The starting design is a 69-residue minibinder that lies against a mostly helical face of its target, an SOS-response repressor/protease from Pantoea.

Target: MEQLTDTQQRTLDFIRGYIRENGLSPTIAEIAEGMGWRSPNSAQIHVNALQQKGRLKVKRGANRGIVLTTTSFDCNNLALETAVRIMGIIEKAKCEKELWPDLRLQAAIHTEVINLMIKGVV

Starting binder: SRRRRADRLFFRALSPPRRRALFRVLARFARPSLRREAGATVLRNPDDPRAIDLLVEVIEQIEEDADAD

Predicted starting complex, target first:
């Protein structure tokens, strides 16, 4: 999976947040306004880069046609699988009385998994 | 493999202090040689790219040992 630049990641985060909040995708002009760019061309360049890197697609002929791909979601789901397995290892140790699991660490892992689901990393 | 990729993504998402803290819990189940080798890197420098690979090895070893039971 190709890495995003910091600006590309911020653009993706804006689009994801906009869709979450509004139930539809932003226009190019709305992305430019939300990112603080003076020109819609700057937003178009970043959307094109995100599409080239597989993080979104733009539906031809559709109003508000930006659609996020499942690539970031798939990476978050993969990380969640590992978190569940690690939680199971820790719980087994607790049940066998050989170790007293660190409840703060368990809570921190759970919080990090939730952050992965919200932020969309990689 | 898909599992190894998932493990790397998970550990990469953890902050370096949390990698160290999680290693301390997992190390109790690792074989002594791997615990020593991984500890030398993960505890000293959890930012090291090698630390993620060692954490993946630790989980794989723990799960292999559990499957043998």
């Amino acid at each position: 999976m190709e890495q995003l630049t910091d600006t590309q990641q911020r653009t993706l985060d804006f689009i994801r947040g906009y869709i979450r909040e509004n139930g539809l995708s932003p226009t190019i002009a709305e992305i430019a306004e939300g990112m603080g760019w003076r020109s819609p061309n700057s937003a178009q360049i970043h959307v094109n880069a995100l599409q080239q890197k597989g993080r979104l697609k733009v539906k031809r002929g559709a109003n508000r046609g930006i659609v996020l791909t499942t690539t970031s979601f798939d990476c978050n789901n993969l990380a969640l699988e590992t978190a569940v397995r690690i939680m199971g290892i820790i719980e087994k140790a607790k049940c066998e009385k050989e170790l007293w699991p660190d409840l703060r660490l368990q809570a921190a892992i759970h919080t990090e998994v939730i952050n992965l689901m919200i932020k969309g990393v990689v | 493999s898909r599992r190894r990729r998932a493990d790397r993504l998970f550990f990469r998402a953890l902050s370096p202090p949390r990698r160290r803290a999680l290693f301390r819990v997992l190390a109790r189940f690792a074989r002594p040689s791997l615990r020593r080798e991984a500890g030398a890197t993960v505890l000293r420098n959890p930012d090291d790219p090698r630390a993620i690979d060692l954490l993946v090895e630790v989980i794989e070893q723990i799960e292999e040992d559990a499957d043998a039971d």

The binder's first helix runs along the target's C75 to I86, with F10 against a largely nonpolar patch and D7 bonded to the target's T82 and R85. Its second helix reaches the target's A93, L105 and A108, and its third adds contacts with R85 and I89. All structures and effects here come from a prediction model, and real binding may differ. Each variant is compared with its parent, the best design up to that point.

What does D7N/V25I do? Predicted affinity is about the same, and the parent stays. In the first helix, N7 keeps the hydrogen bonds to the target's T82 and trades the salt bridge with R85 for a hydrogen bond. In the second, I25 touches the target's L105 just as valine did. An amide of aspartate's size seems able to do much the same job at position 7.

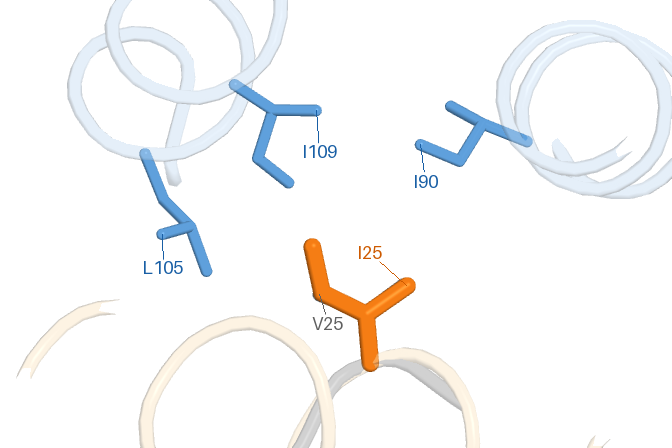
V25I near the target's I90, L105 and I109, with the old binder laid onto the new pose, the old side chain gray, the new one orange and target residues blue. The close-ups each come from a single predicted structure, whose polar contacts are dashed; the text goes by what most predictions agree on, which may be fewer bonds.

How about F11V, further along the first helix? The computed effect is roughly neutral, so it is not kept. Phenylalanine rested on the target's I86, while the shorter valine finds no lasting partner. The binder shifts, its F10 and L22 also leave I86, and its A66 meets the target's I89. The ring at position 11 appears dispensable.

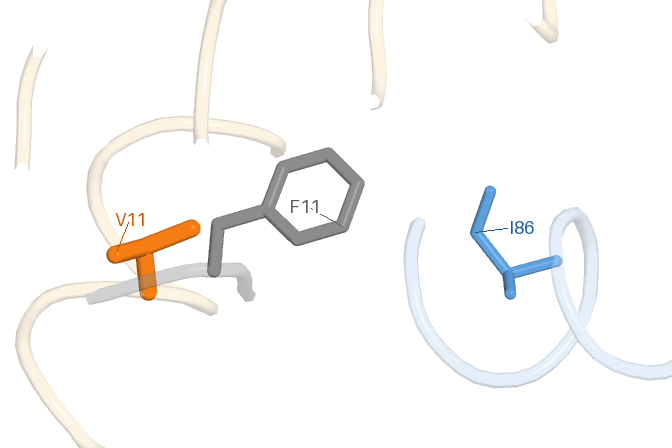
F11V beside the target's I86.

What happens with F10L/R18L? This variant is predicted to bind worse, and the model cannot place it reliably. In the parent, F10 covers the target's A79, T82, A83 and I86, while R18, in the second helix, touches A108 and forms a salt bridge with E112. The leucines remove both a ring and a charge, and their effects cannot be separated.

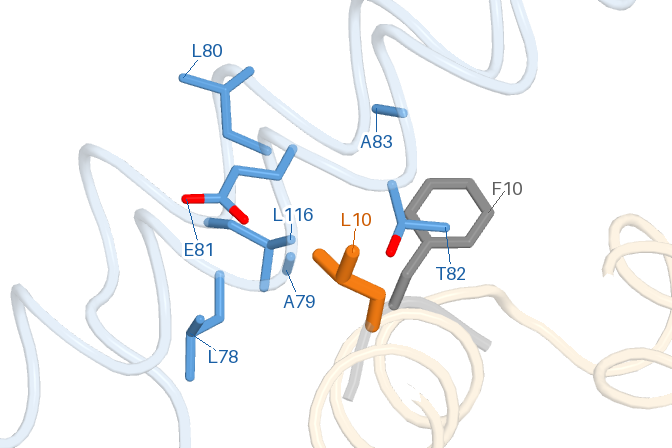
F10L, with the variant laid onto the parent's pose, near the target's A79, T82, A83 and L116.

And D7T on its own? Predicted affinity is lower, again without a trustworthy pose. Threonine can form hydrogen bonds, but it is uncharged and branches close to the backbone. It may be unable to reach the target's T82 and R85 together, as aspartate does.

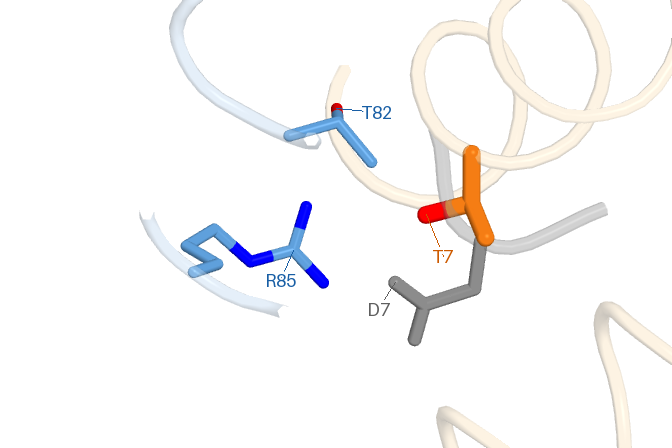
D7T with the target's T82 and R85.

What comes of R5M/V25F? The pair is computed to be favorable and becomes the parent. R5, in the first helix, only grazed the target's L78, whereas methionine settles against both L78 and M1. F25 exchanges valine's contact with the target's L105 for I90, A93 and P101, although the binder's L22 loses I109. Both new side chains plausibly bury more nonpolar surface, and either could account for the gain.

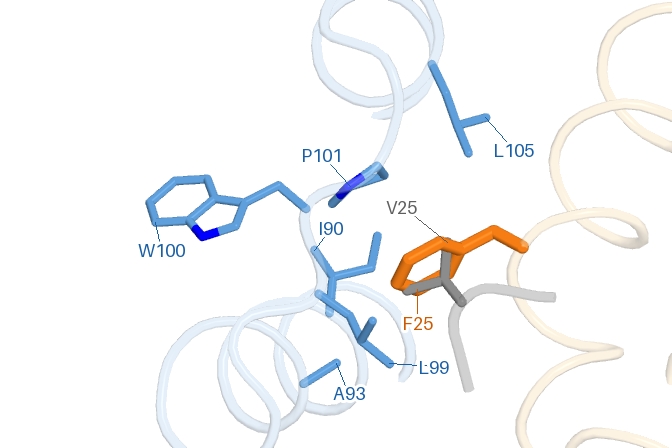
V25F among the target's I90, A93, L99, W100, P101 and L105.

How does R18T/L54E fare? It is predicted to bind better, and both mutations are carried forward. T18 still touches the target's A108 but gives up the salt bridge to E112, which the binder's A13 now contacts. Position 54, in the third helix, has no lasting contact with the target before or after, and the binder's I62 loses the target's I89. These contacts do not explain the improvement, though they suggest the salt bridge is not essential.

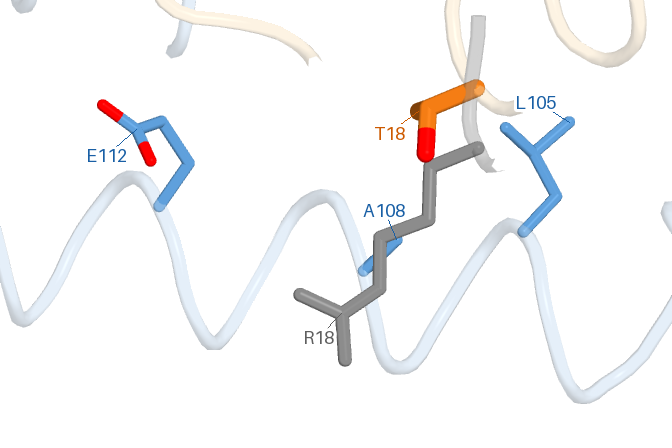
R18T near the target's L105, A108 and E112.

What about R24S, in the second helix? Predicted affinity is higher, making this the new parent. Neither arginine nor serine holds a contact with the target, but the neighbors gain some: F25 adds the target's W100 and L105, and R28 meets L99. The effect is presumably indirect, with the smaller, neutral residue perhaps letting the helix settle against the target's loop.

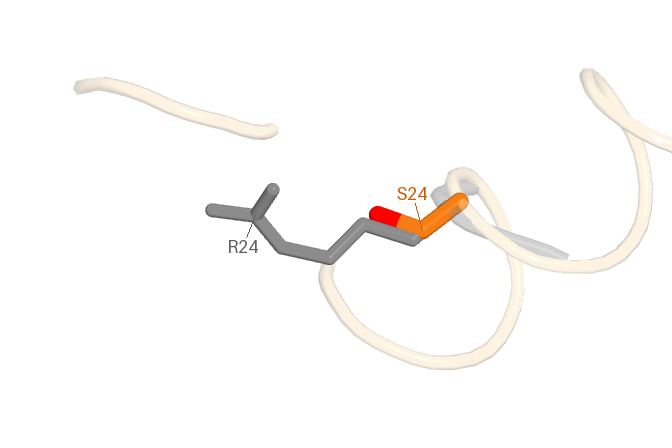
R24S, with no target residue close enough to be drawn.

What is the effect of R8L/F25V? The variant is predicted to bind far worse and is dropped. Position 8, in the first helix, stays clear of the target either way. F25 was nestled among the target's I90, A93, L99, W100, P101 and L105, and valine retains only L105. New hydrogen bonds from the binder's S15 to the target's E112 do not compensate. Emptying that nonpolar pocket is the likely cause, although R8L may contribute.

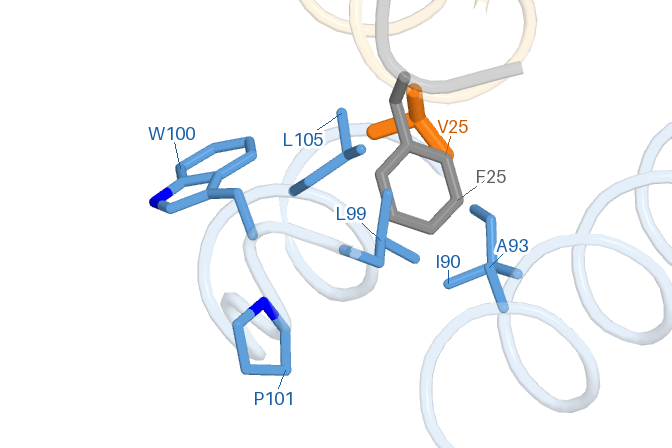
F25V with the target's I90, A93, L99, W100, P101 and L105.

Does F29I, a turn further along the second helix, change things? Predicted affinity barely moves, and the parent stands. Phenylalanine lay against the target's I89, K92, A93 and K97. Isoleucine keeps A93 and the backbone hydrogen bond to K97, while the binder's R31 loses its own bond to K97 and L22 picks up the target's I86. This site seems to accept a smaller hydrophobic side chain.

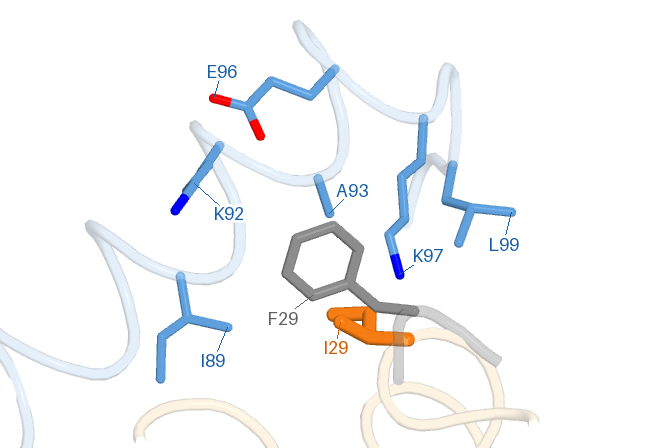
F29I near the target's I89, K92, A93 and K97.

Where does D7Q lead? It is computed to be unfavorable. Glutamine merely leans on the target's T82, without aspartate's hydrogen bonds or its salt bridge to R85. Nearby, the binder's R2 loses its salt bridge to the target's E81, and L9 leaves L78. Since asparagine preserved the hydrogen bonds, glutamine's extra methylene probably puts the amide out of position.

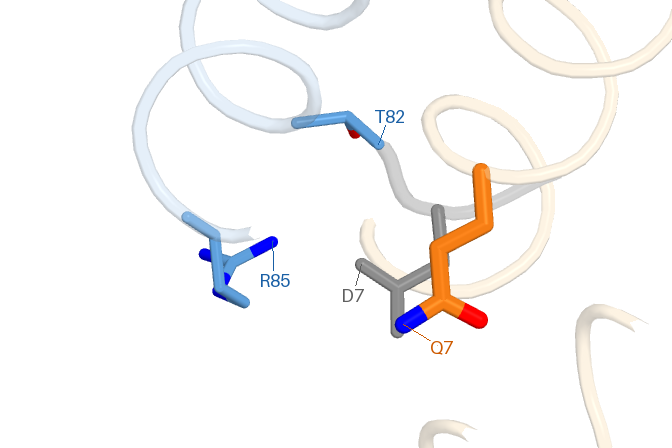
D7Q beside the target's T82 and R85.

What does R2H/L26W bring? Predicted affinity is much lower. At the start of the first helix, R2 lay along the target's L78 and paired with E81, whereas histidine touches F73 instead. In the second helix, W26 presses on the target's I86, which leucine only brushed. The binder's A6 and D7 lose their backbone hydrogen bonds to the target's T82. Either the missing charge or the bulky tryptophan could be unseating the first helix.

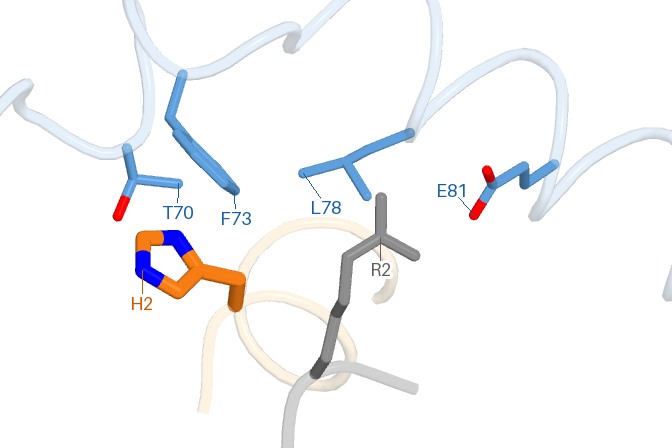
R2H near the target's F73, L78 and E81.

How does the binder respond to D7R/F10L? It is predicted to bind much worse. R7 still hydrogen-bonds to the target's T82, but the salt bridge is gone and a positive charge now sits near R85. L10 touches only T82, where the ring also reached A79, A83, I86 and, in this parent, L116. The binder shifts, and its R2 switches from the target's E81 to D74. Charge repulsion and poorer filling may both play a part.

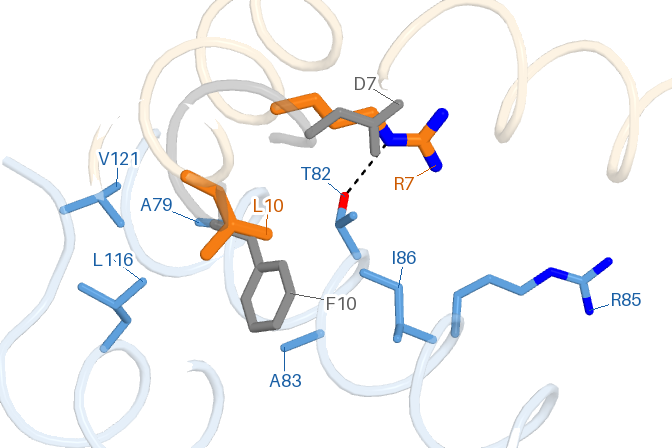
D7R/F10L with the target's A79, T82, A83, R85, I86 and L116.

And R2F/T18M? This combination is computed to be unfavorable. F2 only skims the target's L78 and cannot form a salt bridge with E81. M18 reaches further than threonine, adding the target's R104 and L105 to A108, yet the binder's A6 and D7 again lose their backbone bonds to T82. That echo of R2H/L26W suggests arginine helps hold the first helix, though neither variant changes it alone.

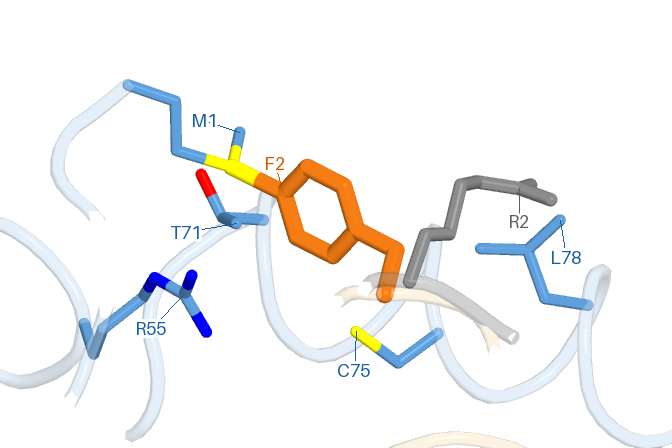
R2F, with the old binder laid onto the new pose, near the target's M1, C75 and L78.

What does F10I do by itself? Predicted affinity is far lower. Isoleucine keeps the target's A79 and T82 but loses A83, I86 and L116, and the neighboring backbone hydrogen bonds to T82 disappear too. Being hydrophobic is apparently not enough here, since a short, branched side chain cannot span the patch as a flat ring does.

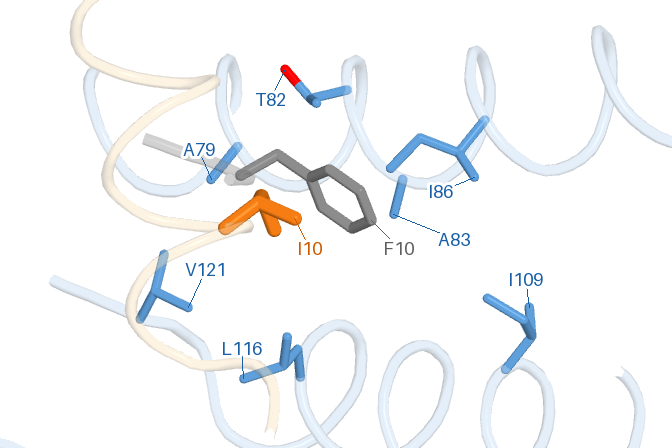
F10I among the target's A79, T82, A83, I86 and L116.

What follows from A21L/F29Y, both in the second helix? The pair is predicted to bind about as well as the parent and is not adopted. L21 lies against the target's R104 and L105, where alanine hardly reached L105. Y29 keeps phenylalanine's contacts and adds a hydrogen bond to the target's E96. The additions bring no clear benefit, perhaps because polar groups at an interface's edge already bond well with water.

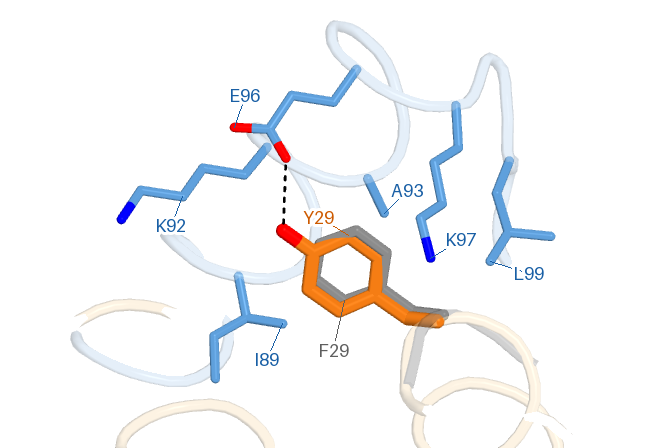
F29Y near the target's I89, K92, A93, E96 and K97.

And what of F10D? It is computed to be strongly unfavorable, and the model finds no dependable placement. Aspartate brings a small, charged group to the position whose ring covered the target's A79, A83, I86 and L116. Burying a carboxylate there would probably cost it its water without supplying a partner.

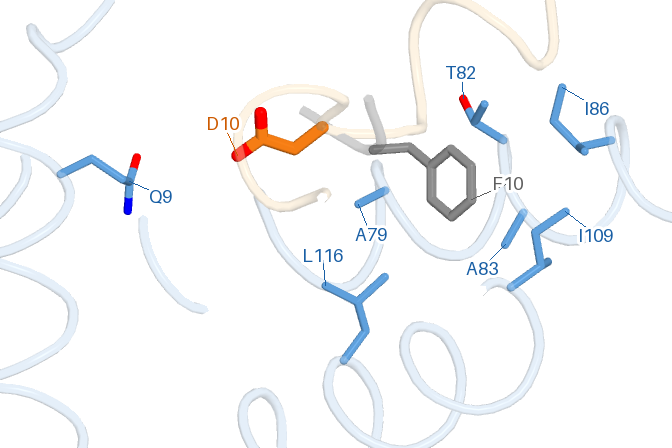
F10D, with the variant laid onto the parent's pose, near the target's A79, T82, A83, I86 and L116.

The best design overall carries R5M/R18T/R24S/V25F/L54E. It is predicted to bind far better than the starting design, and its interface is modelled with confidence.

Final binder: SRRRMADRLFFRALSPPTRRALFSFLARFARPSLRREAGATVLRNPDDPRAIDELVEVIEQIEEDADAD

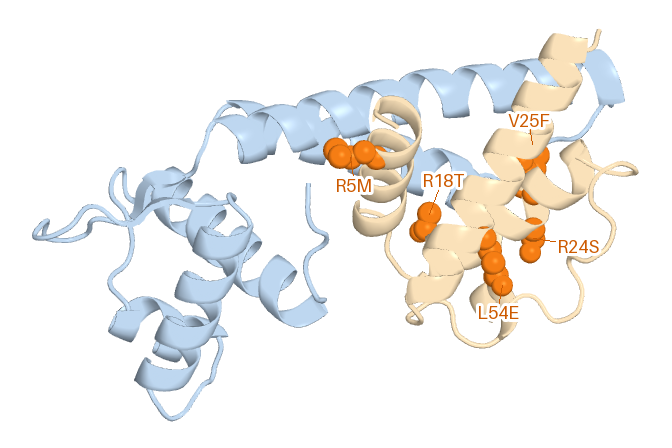
The whole final complex, with the target pale blue, the binder pale orange and the side chains that differ from the start as orange spheres.

For this target, the predictions favor two aromatic anchors: F10 on the patch formed by the target's A79, A83, I86 and L116, and F25 in the pocket between its I90, A93, L105 and the L99 to P101 loop. The evidence is firmer for F10, because position 25 was only ever changed alongside another residue. They also favor aspartate, or possibly asparagine, at binder position 7 to bond with the target's T82 and R85, and probably arginine at position 2, facing E81. A small, neutral serine is preferred over arginine at 24, while M5, T18 and E54 are supported only as parts of pairs. Positions 11 and 29 tolerate smaller hydrophobic residues. The changes to avoid, by these predictions, are losing the ring at 10, shrinking the side chain at 25, and placing a longer, beta-branched or positively charged residue at 7.